# Nanobody variants against a bacterial nucleotidyltransferase domain protein

The target is a bacterial polymerase beta nucleotidyltransferase domain-containing protein.

Target sequence: MSEFLSTLPEEFQKDIYSAIEILKNAGCKEIFIFGSLVTGTYREDSDIDIAIKGCLPENYFALLGKLMTTLSRPVDLINLDREDPFSQYLEKEGDLYRVS

Starting nanobody, numbered sequentially along the chain: QVQLQESGGGLVQAGGSLRLSCAASGRTSSINAMGWYRQAPGKEREFVATIERDGRTYYADSVKGRFTISRDNAKNTVYLQMNSLKPEDTAVYYCAAMEGTPLSGGYYRVTKGYWGQGTQVTVSS

Predicted structure:
């Protein structure tokens, strides 16, 4: 399994694995984490920042709602298939760590 | 801290209509989307409809054409007009609010979500 994920506190690991299961079951092809969890600057109350590819865009709020009801902490969900400047920045220069 | 108060639920015959309201109070200035989810007995909570601060709306396929979401920004209130109700629409309807920072392209980063207490909608055949 991912060596990087095992370095995180257990409560983050549980939330990340739950998110992976939810997003894969919905058909998302690629799942990434980014932000403080990847850069090592996270705190106990940090959000989980997730980026996805290959998901139907109409499912975004359904997936967000399921993440909100399942995870123990706040979640950001970014669809990289959008070609806006932030998504392009994340793919080009962001610290994306692929988890699925 | 945001509190959400739903109202407008009840019992209605199939083919009938109901209008749900959800008023947000507290620190509402950072709310960028509000919407509705529902939970039928023995099922998981599912998405119904969302309206963003800029007025964009999203609907689950099962309610498109029958339900309309709208908002009154002055009152921090979102409404769900439910027409042509079916027995399968029976559920507890929960208001949701999503706090976040706007991103380009109309997306936003969700930093905290809030749920209301729910209002029961029962559609009899």
């Amino acid at each position: 399994m991912s060596e990087f994920l095992s370095t995180l506190p257990e409560e983050f690991q549980k939330d990340i694995y739950s998110a992976i299961e939810i997003l894969k079951n919905a058909g998302c092809k690629e799942i990434f984490i980014f932000g403080s969890l990847v850069t090592g600057t996270y705190r106990e109350d940090s959000d989980i920042d997730i980026a996805i590819k290959g998901c139907l865009p109409e499912n975004y709020f359904a997936l967000l709602g399921k993440l909100m009801t399942t995870l123990s902490r706040p979640v950001d969900l970014i669809n990289l298939d959008r070609e806006d400047p932030f998504s392009q920045y994340l793919e080009k220069e962001g610290d994306l760590y692929r988890v699925s | 801290q945001v509190q959400l108060q739903e109202s407008g639920g009840g019992l209605v015959q199939a083919g009938g209509s109901l209008r749900l309201s959800c008023a947000a109070s507290g620190r509402t200035s950072s709310i960028n989307a509000m919407g509705w989810y529902r939970q039928a007995p023995g099922k998981e909570r599912e998405f119904v409809a969302t309206i963003e601060r800029d007025g964009r709306t999203y609907y689950a396929d099962s309610v498109k054409g029958r339900f309309t979401i709208s908002r009154d920004n002055a009152k921090n209130t979102v409404y769900l007009q439910m027409n042509s109700l079916k027995p399968e629409d029976t559920a507890v309807y929960y208001c949701a609010a999503m706090e976040g920072t706007p991103l380009s392209g109309g997306y936003y980063r969700v930093t905290k979500g809030y749920w209301g207490q729910g209002t029961q909608v029962t559609v009899s055949s």

All structures and binding effects described here are computed predictions, not experimental measurements.

## CDR2 and CDR3 around target F61

Round 1 introduces Y58E+L103I+S104R+K112Y, which is predicted to impair binding strongly. In the starting design, Y58 in CDR2 rests against target F61 and L103 in CDR3 against target F86, while S104 and K112 make little or no contact. The variant has no reliable pose, so its contacts are unknown. Placing a carboxylate beside the target's phenyl ring is one plausible cost. The starting design remains the baseline.

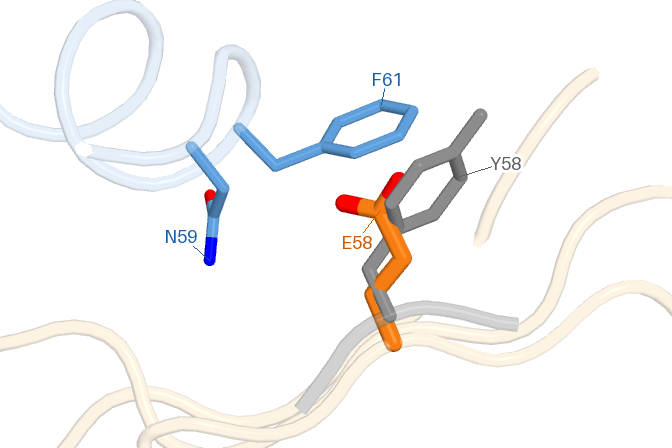
Y58E is shown near target N59 and F61, with the old side chain gray, the new one orange and target residues blue. Only one of the repeated predictions is pictured each time, with dashes for its possible hydrogen bonds; a bond that most other predictions lack is treated as absent in the text.

In round 2, S104G+V110Y is predicted to improve binding. Binder V110 touches target L64 and forms a backbone hydrogen bond to target D76. Tyrosine gives up that bond but spreads across target Y60, F61 and L64, probably burying more of this hydrophobic helix. Binder position 104 stays peripheral, although neighboring L103 gains a backbone hydrogen bond with target F86. Both substitutions enter the baseline.

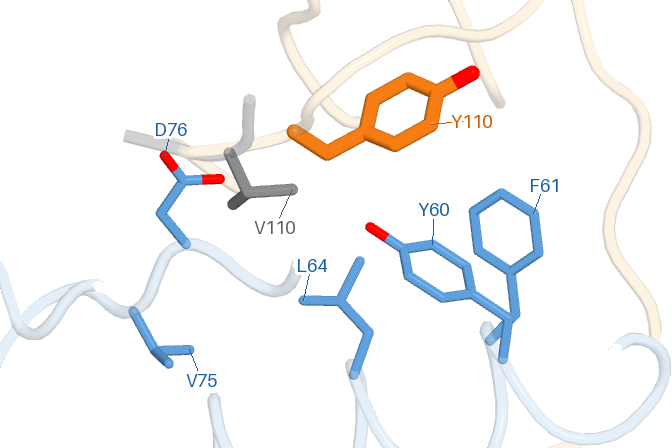
V110Y is shown with target Y60, F61, L64 and D76.

Round 3 tests Y107L+Y110E, and predicted binding is severely impaired. The baseline's Y107 lies against target R82, and its Y110 covers target Y60, F61 and L64. No dependable complex emerges for the variant. Glutamate would be costly to bury in that nonpolar patch, though its effect cannot be separated from the leucine's.

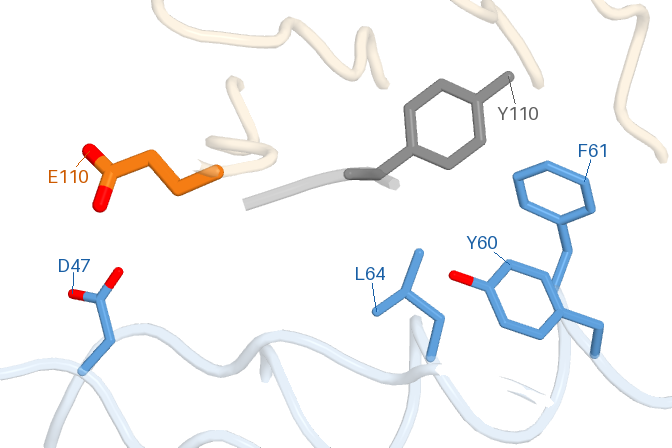
Y110E is overlaid on the baseline pose near target D47, Y60, F61 and L64.

With M98W+Y110F, round 4 leaves predicted binding essentially unchanged. Binder M98 contacts target F61, and the larger tryptophan also reaches target L64 and M68. Phenylalanine at 110 keeps target Y60 and F61 but releases L64. The pair may largely redistribute hydrophobic contact along the same helix, and it is not carried forward.

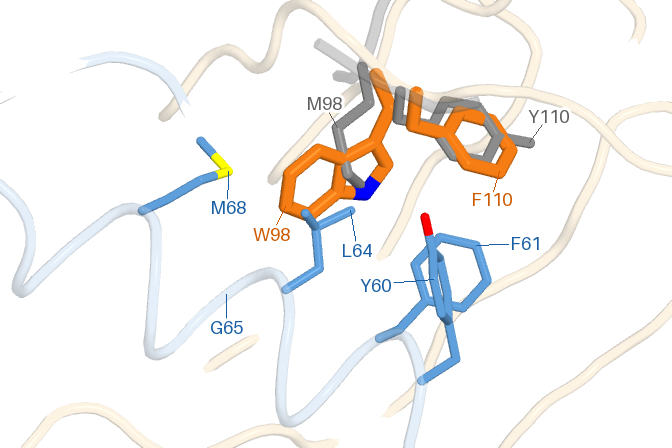
M98W+Y110F is shown with target Y60, F61, L64 and M68.

The round 5 pair, A33W+G113T, is predicted to impair binding. In CDR1, A33 touches target F61, and tryptophan extends this to Y60 and L64. Threonine replaces a glycine that grazes target M68 and hydrogen-bonds to target D76. However, the nanobody shifts, and its E52 and M98 leave target F61. The added bulk may displace existing packing, and the baseline stands.

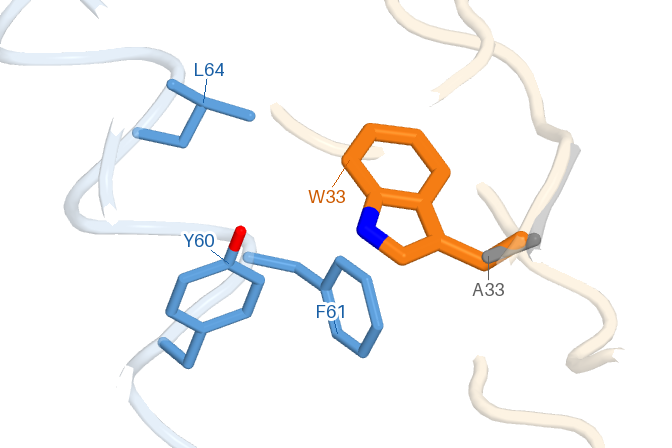
A33W is shown near target Y60, F61 and L64, with the old binder overlaid on the new pose.

## CDR3 between target L64 and R82

Round 6 combines M98L+G105P+Y110V+G113M and is predicted to improve binding. Binder M113 lies against target L64 and M68, which glycine had no side chain to cover. V110 shares these contacts and restores its backbone hydrogen bond to target D76, while L98 touches target F61 more lightly than methionine did. P105, replacing a glycine that skims target P85, forms a backbone hydrogen bond to target R82.

In the shifted pose, binder Y107 also reaches target Y60, I78 and the backbone of N79. Proline may stiffen the loop while methionine takes over some hydrophobic coverage from the tyrosine, but no effect is isolated. All four substitutions join the baseline.

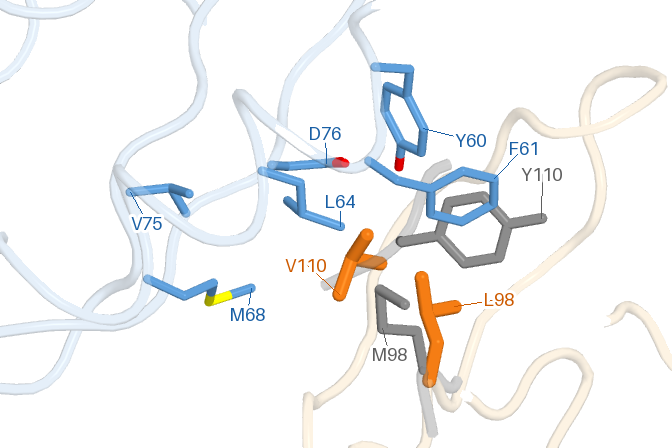
Y110V and M98L are shown with target Y60, F61, L64, M68 and D76.

For V110F+M113L in round 7, the prediction is a large impairment of binding. L113 retains methionine's contacts with target L64 and M68 and adds F61. F110, however, loses valine's packing and its backbone bond to target D76, and only brushes target L77. The pose moves and binder P105 releases target R82, suggesting that this loop arrangement accommodates the ring poorly.

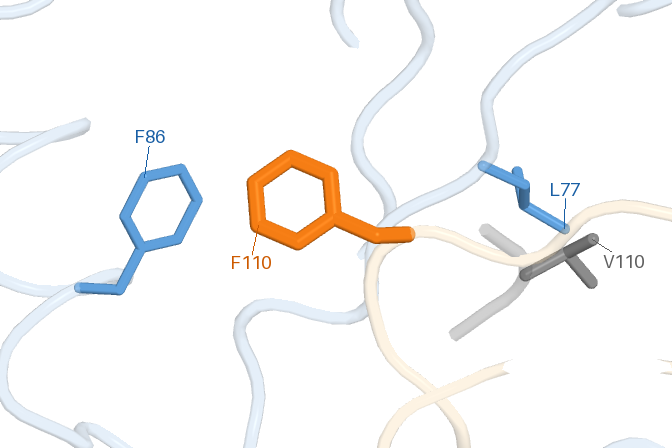
V110F is shown near target L77 and F86, with the old binder overlaid on the new pose.

Round 8 applies Y107I+V110Y, which is predicted to impair binding. Binder Y107 hydrogen-bonds to target D84, S87 and the N79 backbone. Isoleucine has no hydroxyl and keeps only packing against target R82 and D84. Y110 reaches target Y60 and L64 but forfeits the D76 bond as the pose shifts. The contrast with round 2 suggests that the value of V110Y depends on the surrounding loop.

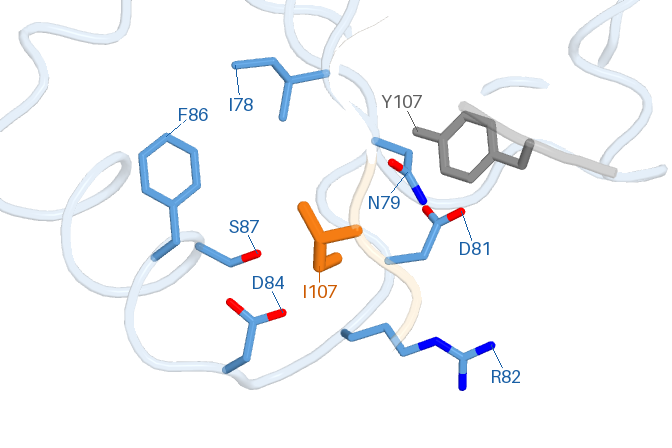
Y107I is shown near target N79, R82, D84 and S87, with the old binder overlaid on the new pose.

In round 9, L103K+P105E is expected to impair binding sharply. Lysine, like the leucine before it, makes only marginal contact near target F86. Glutamate loses proline's backbone bond to target R82, and in the altered pose binder Y107 separates from target Y60, N79 and R82. Removing proline's conformational restraint may unsettle the adjoining loop.

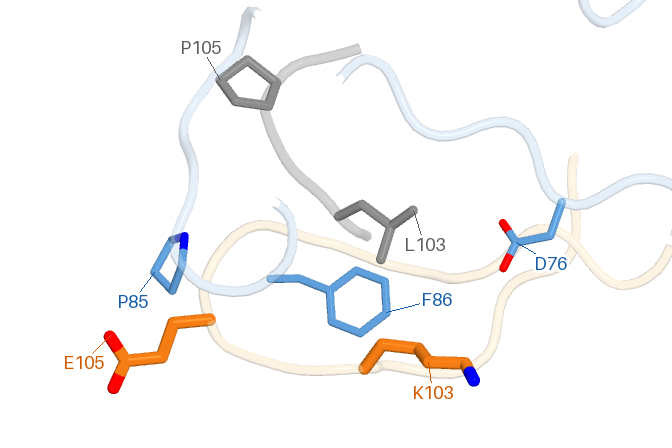
L103K+P105E is shown near target D76, P85 and F86, with the old binder overlaid on the new pose.

Round 10 brings L103I+Y107I+K112Y+M113P, with a marked impairment of predicted binding. As the nanobody moves, I103 settles against target F86 and Y89, and Y112 finds target P74, where lysine had no stable partner. I107 trades tyrosine's hydrogen bonds for contact with target P85 and F86, and P113 keeps target M68 but loses L64. The new packing apparently cannot offset these losses, which extend to the backbone bonds from binder P105 and Y108.

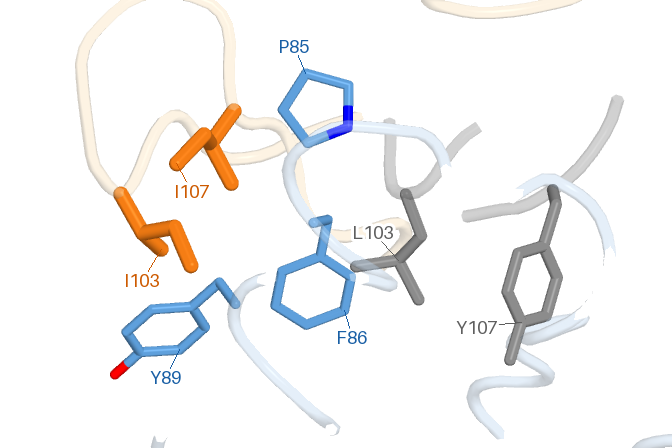
Y107I and L103I are shown near target P85, F86 and Y89, with the old binder overlaid on the new pose.

L98I+P105L, in round 11, is predicted to impair binding greatly. I98 sits more closely against target F61 and L64 than leucine does, but L105 has no lasting contact in place of proline's bond to target R82. The pose shifts, and binder Y107 again leaves target Y60 and N79. The resemblance to round 9 supports a loop-shaping role for proline, although neither round changes it alone.

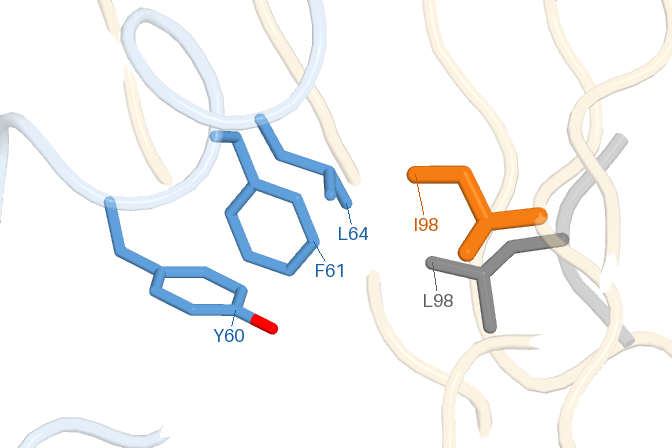
L98I is shown with target Y60, F61 and L64.

## The surface over target Y60 and F61

Round 12 tests T50Y+Y58R+G106S+Y108G, and modelled binding is severely impaired. In the baseline, still that of round 6, T50, Y58 and Y108 all lie against target F61, with G106 at the margin. The variant cannot be placed reliably. Removing two aromatic side chains and enlarging the threonine probably disrupts the pocket that receives the target's ring.

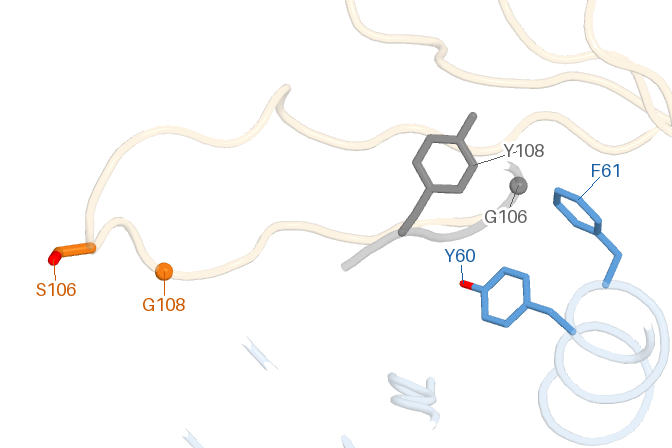
Y108G and G106S are overlaid on the baseline pose near target Y60 and F61.

In round 13, Y108M+V110W is predicted to impair binding strongly. Binder Y108 contacts target F61 and forms a backbone hydrogen bond to target Y60, and methionine maintains neither. W110 covers target Y60, F61 and L64 but lacks valine's bond to D76. As in rounds 7 and 8, a large residue at 110 accompanies a shifted pose and loss of the bond from binder P105 to target R82.

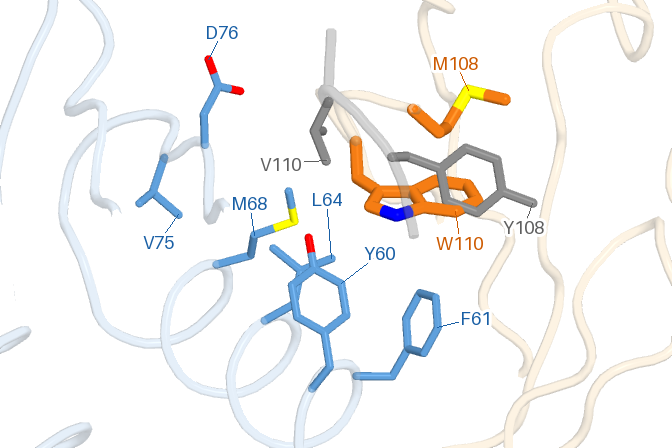
Y108M+V110W is shown with target Y60, F61, L64, M68 and D76.

## The CDR3 tip beside target R82

Round 14 introduces Y58L+G104Y+Y107I+M113I, which is expected to impair binding severely. The substitutions remove a binder ring from target F61, add bulk where glycine skims target R82, delete the Y107 hydroxyl and put a branched side chain where methionine meets target L64 and M68. Without a trustworthy pose, the contacts cannot show which change matters most.

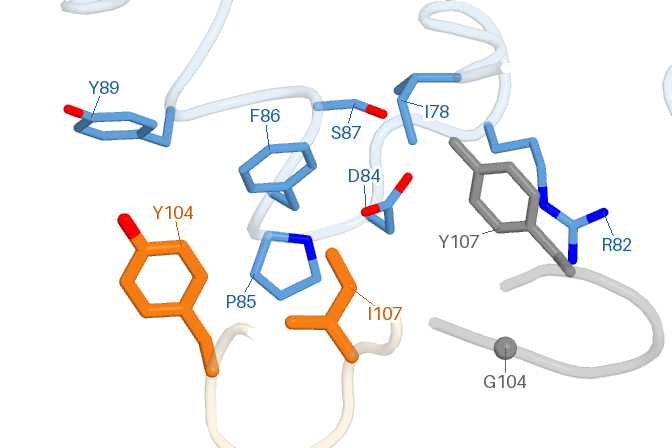
Y107I and G104Y are overlaid on the baseline pose near target I78, R82, D84, F86 and S87.

For Y107V+M113Q in round 15, predicted binding is heavily impaired. Valine cannot supply tyrosine's side-chain hydrogen bonds around target D84, and glutamine brings a polar amide to the position facing target L64 and M68. Either could be responsible, since the variant yields no well-defined complex.

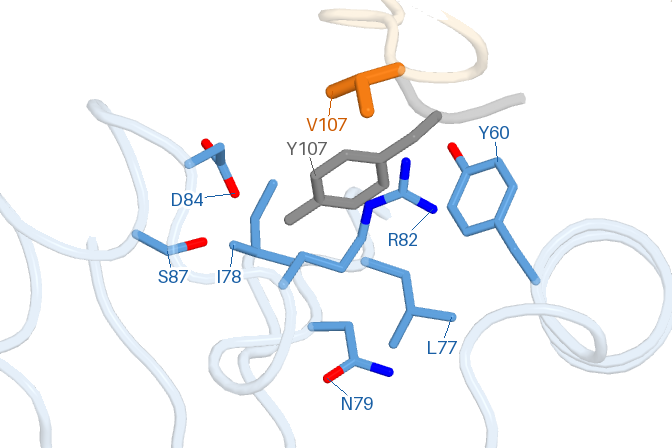
Y107V is overlaid on the baseline pose near target Y60, N79, R82, D84 and S87.

Round 16 applies G104S+Y107T and is predicted to improve binding. S104 rests against target R82, which glycine hardly reaches. T107 keeps contact with target Y60 and R82 without tyrosine's hydrogen bonds, so those bonds appear dispensable. Elsewhere, binder A33 and E52 regain target F61, and L98 closes on target L64. A small polar residue at 107 may let the nanobody seat more closely, though serine may share the credit. Both substitutions pass into the baseline.

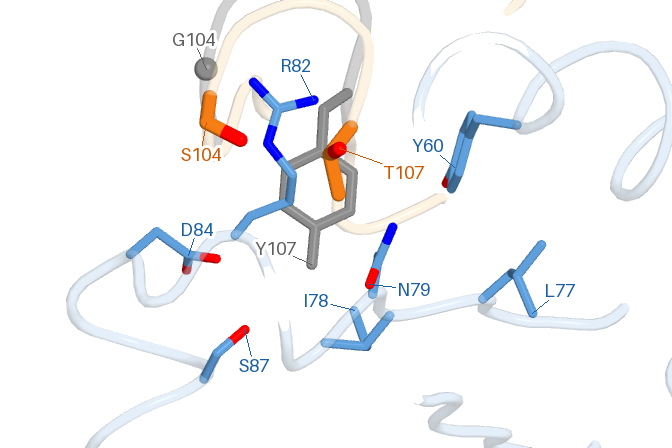
G104S+Y107T is shown with target Y60, N79, R82, D84 and S87.

## Target D76 and the adjacent helix

In round 17, S104K+T107S+Y108E+R109Q is predicted to impair binding greatly. K104 and S107 lose the packing against target R82, and E108 abandons target Y60 and F61 for the edge of the acidic D47 and D76. Neutral Q109 cannot keep arginine's salt bridge to target D76. The pose changes, plausibly through both lost packing and a poorer charge match.

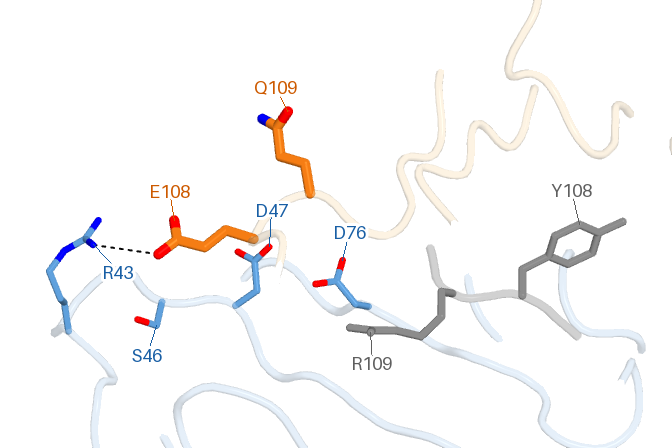
Y108E and R109Q are shown near target R43, S46, D47 and D76, with the old binder overlaid on the new pose.

Round 18 combines Y58E+P105A+V110Y+M113A, giving a large predicted impairment of binding. E58 still touches target F61, but A105 loses the bond to target R82. Y110 contacts target F61 and L64 without valine's bond to D76, and A113 is too short to replace methionine against target L64 and M68. The shifted pose likely reflects several supports weakening together, and the baseline is retained.

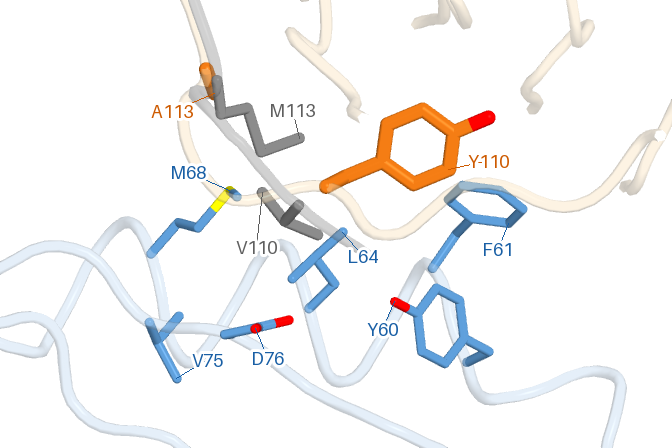
V110Y and M113A are shown with target Y60, F61, L64, M68 and D76.

## The whole interface

The best design is the round 16 baseline, which differs from the start by M98L+G105P+Y107T+G113M. Its predicted binding is greatly improved over the start, and its interface is modelled with confidence.

Final sequence: QVQLQESGGGLVQAGGSLRLSCAASGRTSSINAMGWYRQAPGKEREFVATIERDGRTYYADSVKGRFTISRDNAKNTVYLQMNSLKPEDTAVYYCAALEGTPLSPGTYRVTKMYWGQGTQVTVSS

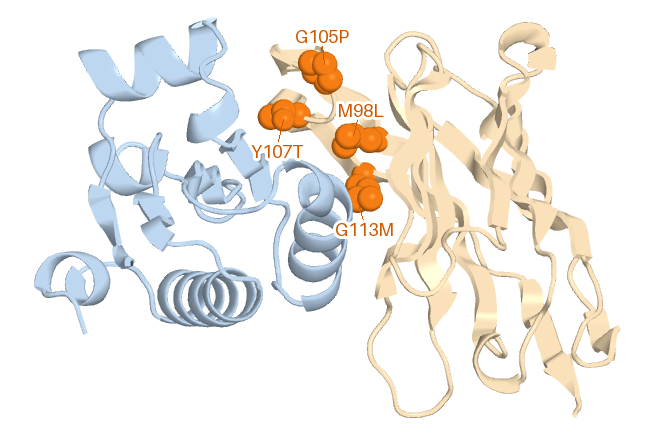
The final complex is shown with the target pale blue, the binder pale orange and the side chains that differ from the start as orange spheres.

The predictions favor a binder that encloses target F61, using aromatic Y58, Y108 and F47 together with A33, T50 and E52. The binder's framework adds a hydrogen bond from Y37 to the backbone of target F61 and a salt bridge from E44 to target K66. Along the same helix, the target's L64 and M68 patch suits nonpolar side chains, supplied by binder L98, V110 and M113. An aromatic residue at 110 is compatible with the earlier loop containing G105 and G113, but later variants favor compact valine, with its backbone bond to target D76 beside the salt bridge from positively charged R109. Near target R82, the preferred combination is proline at 105 with small polar residues at 104 and 107.

Because the substitutions come in groups, these individual preferences remain inferences. The predictions disfavor acidic residues at binder positions 58, 108 and 110, replacement of P105 or M113, and leucine, isoleucine or valine at 107. They also disfavor added bulk that gains local contact while displacing the packing around target F61 or the CDR3 backbone bonds to target Y60, D76 and R82.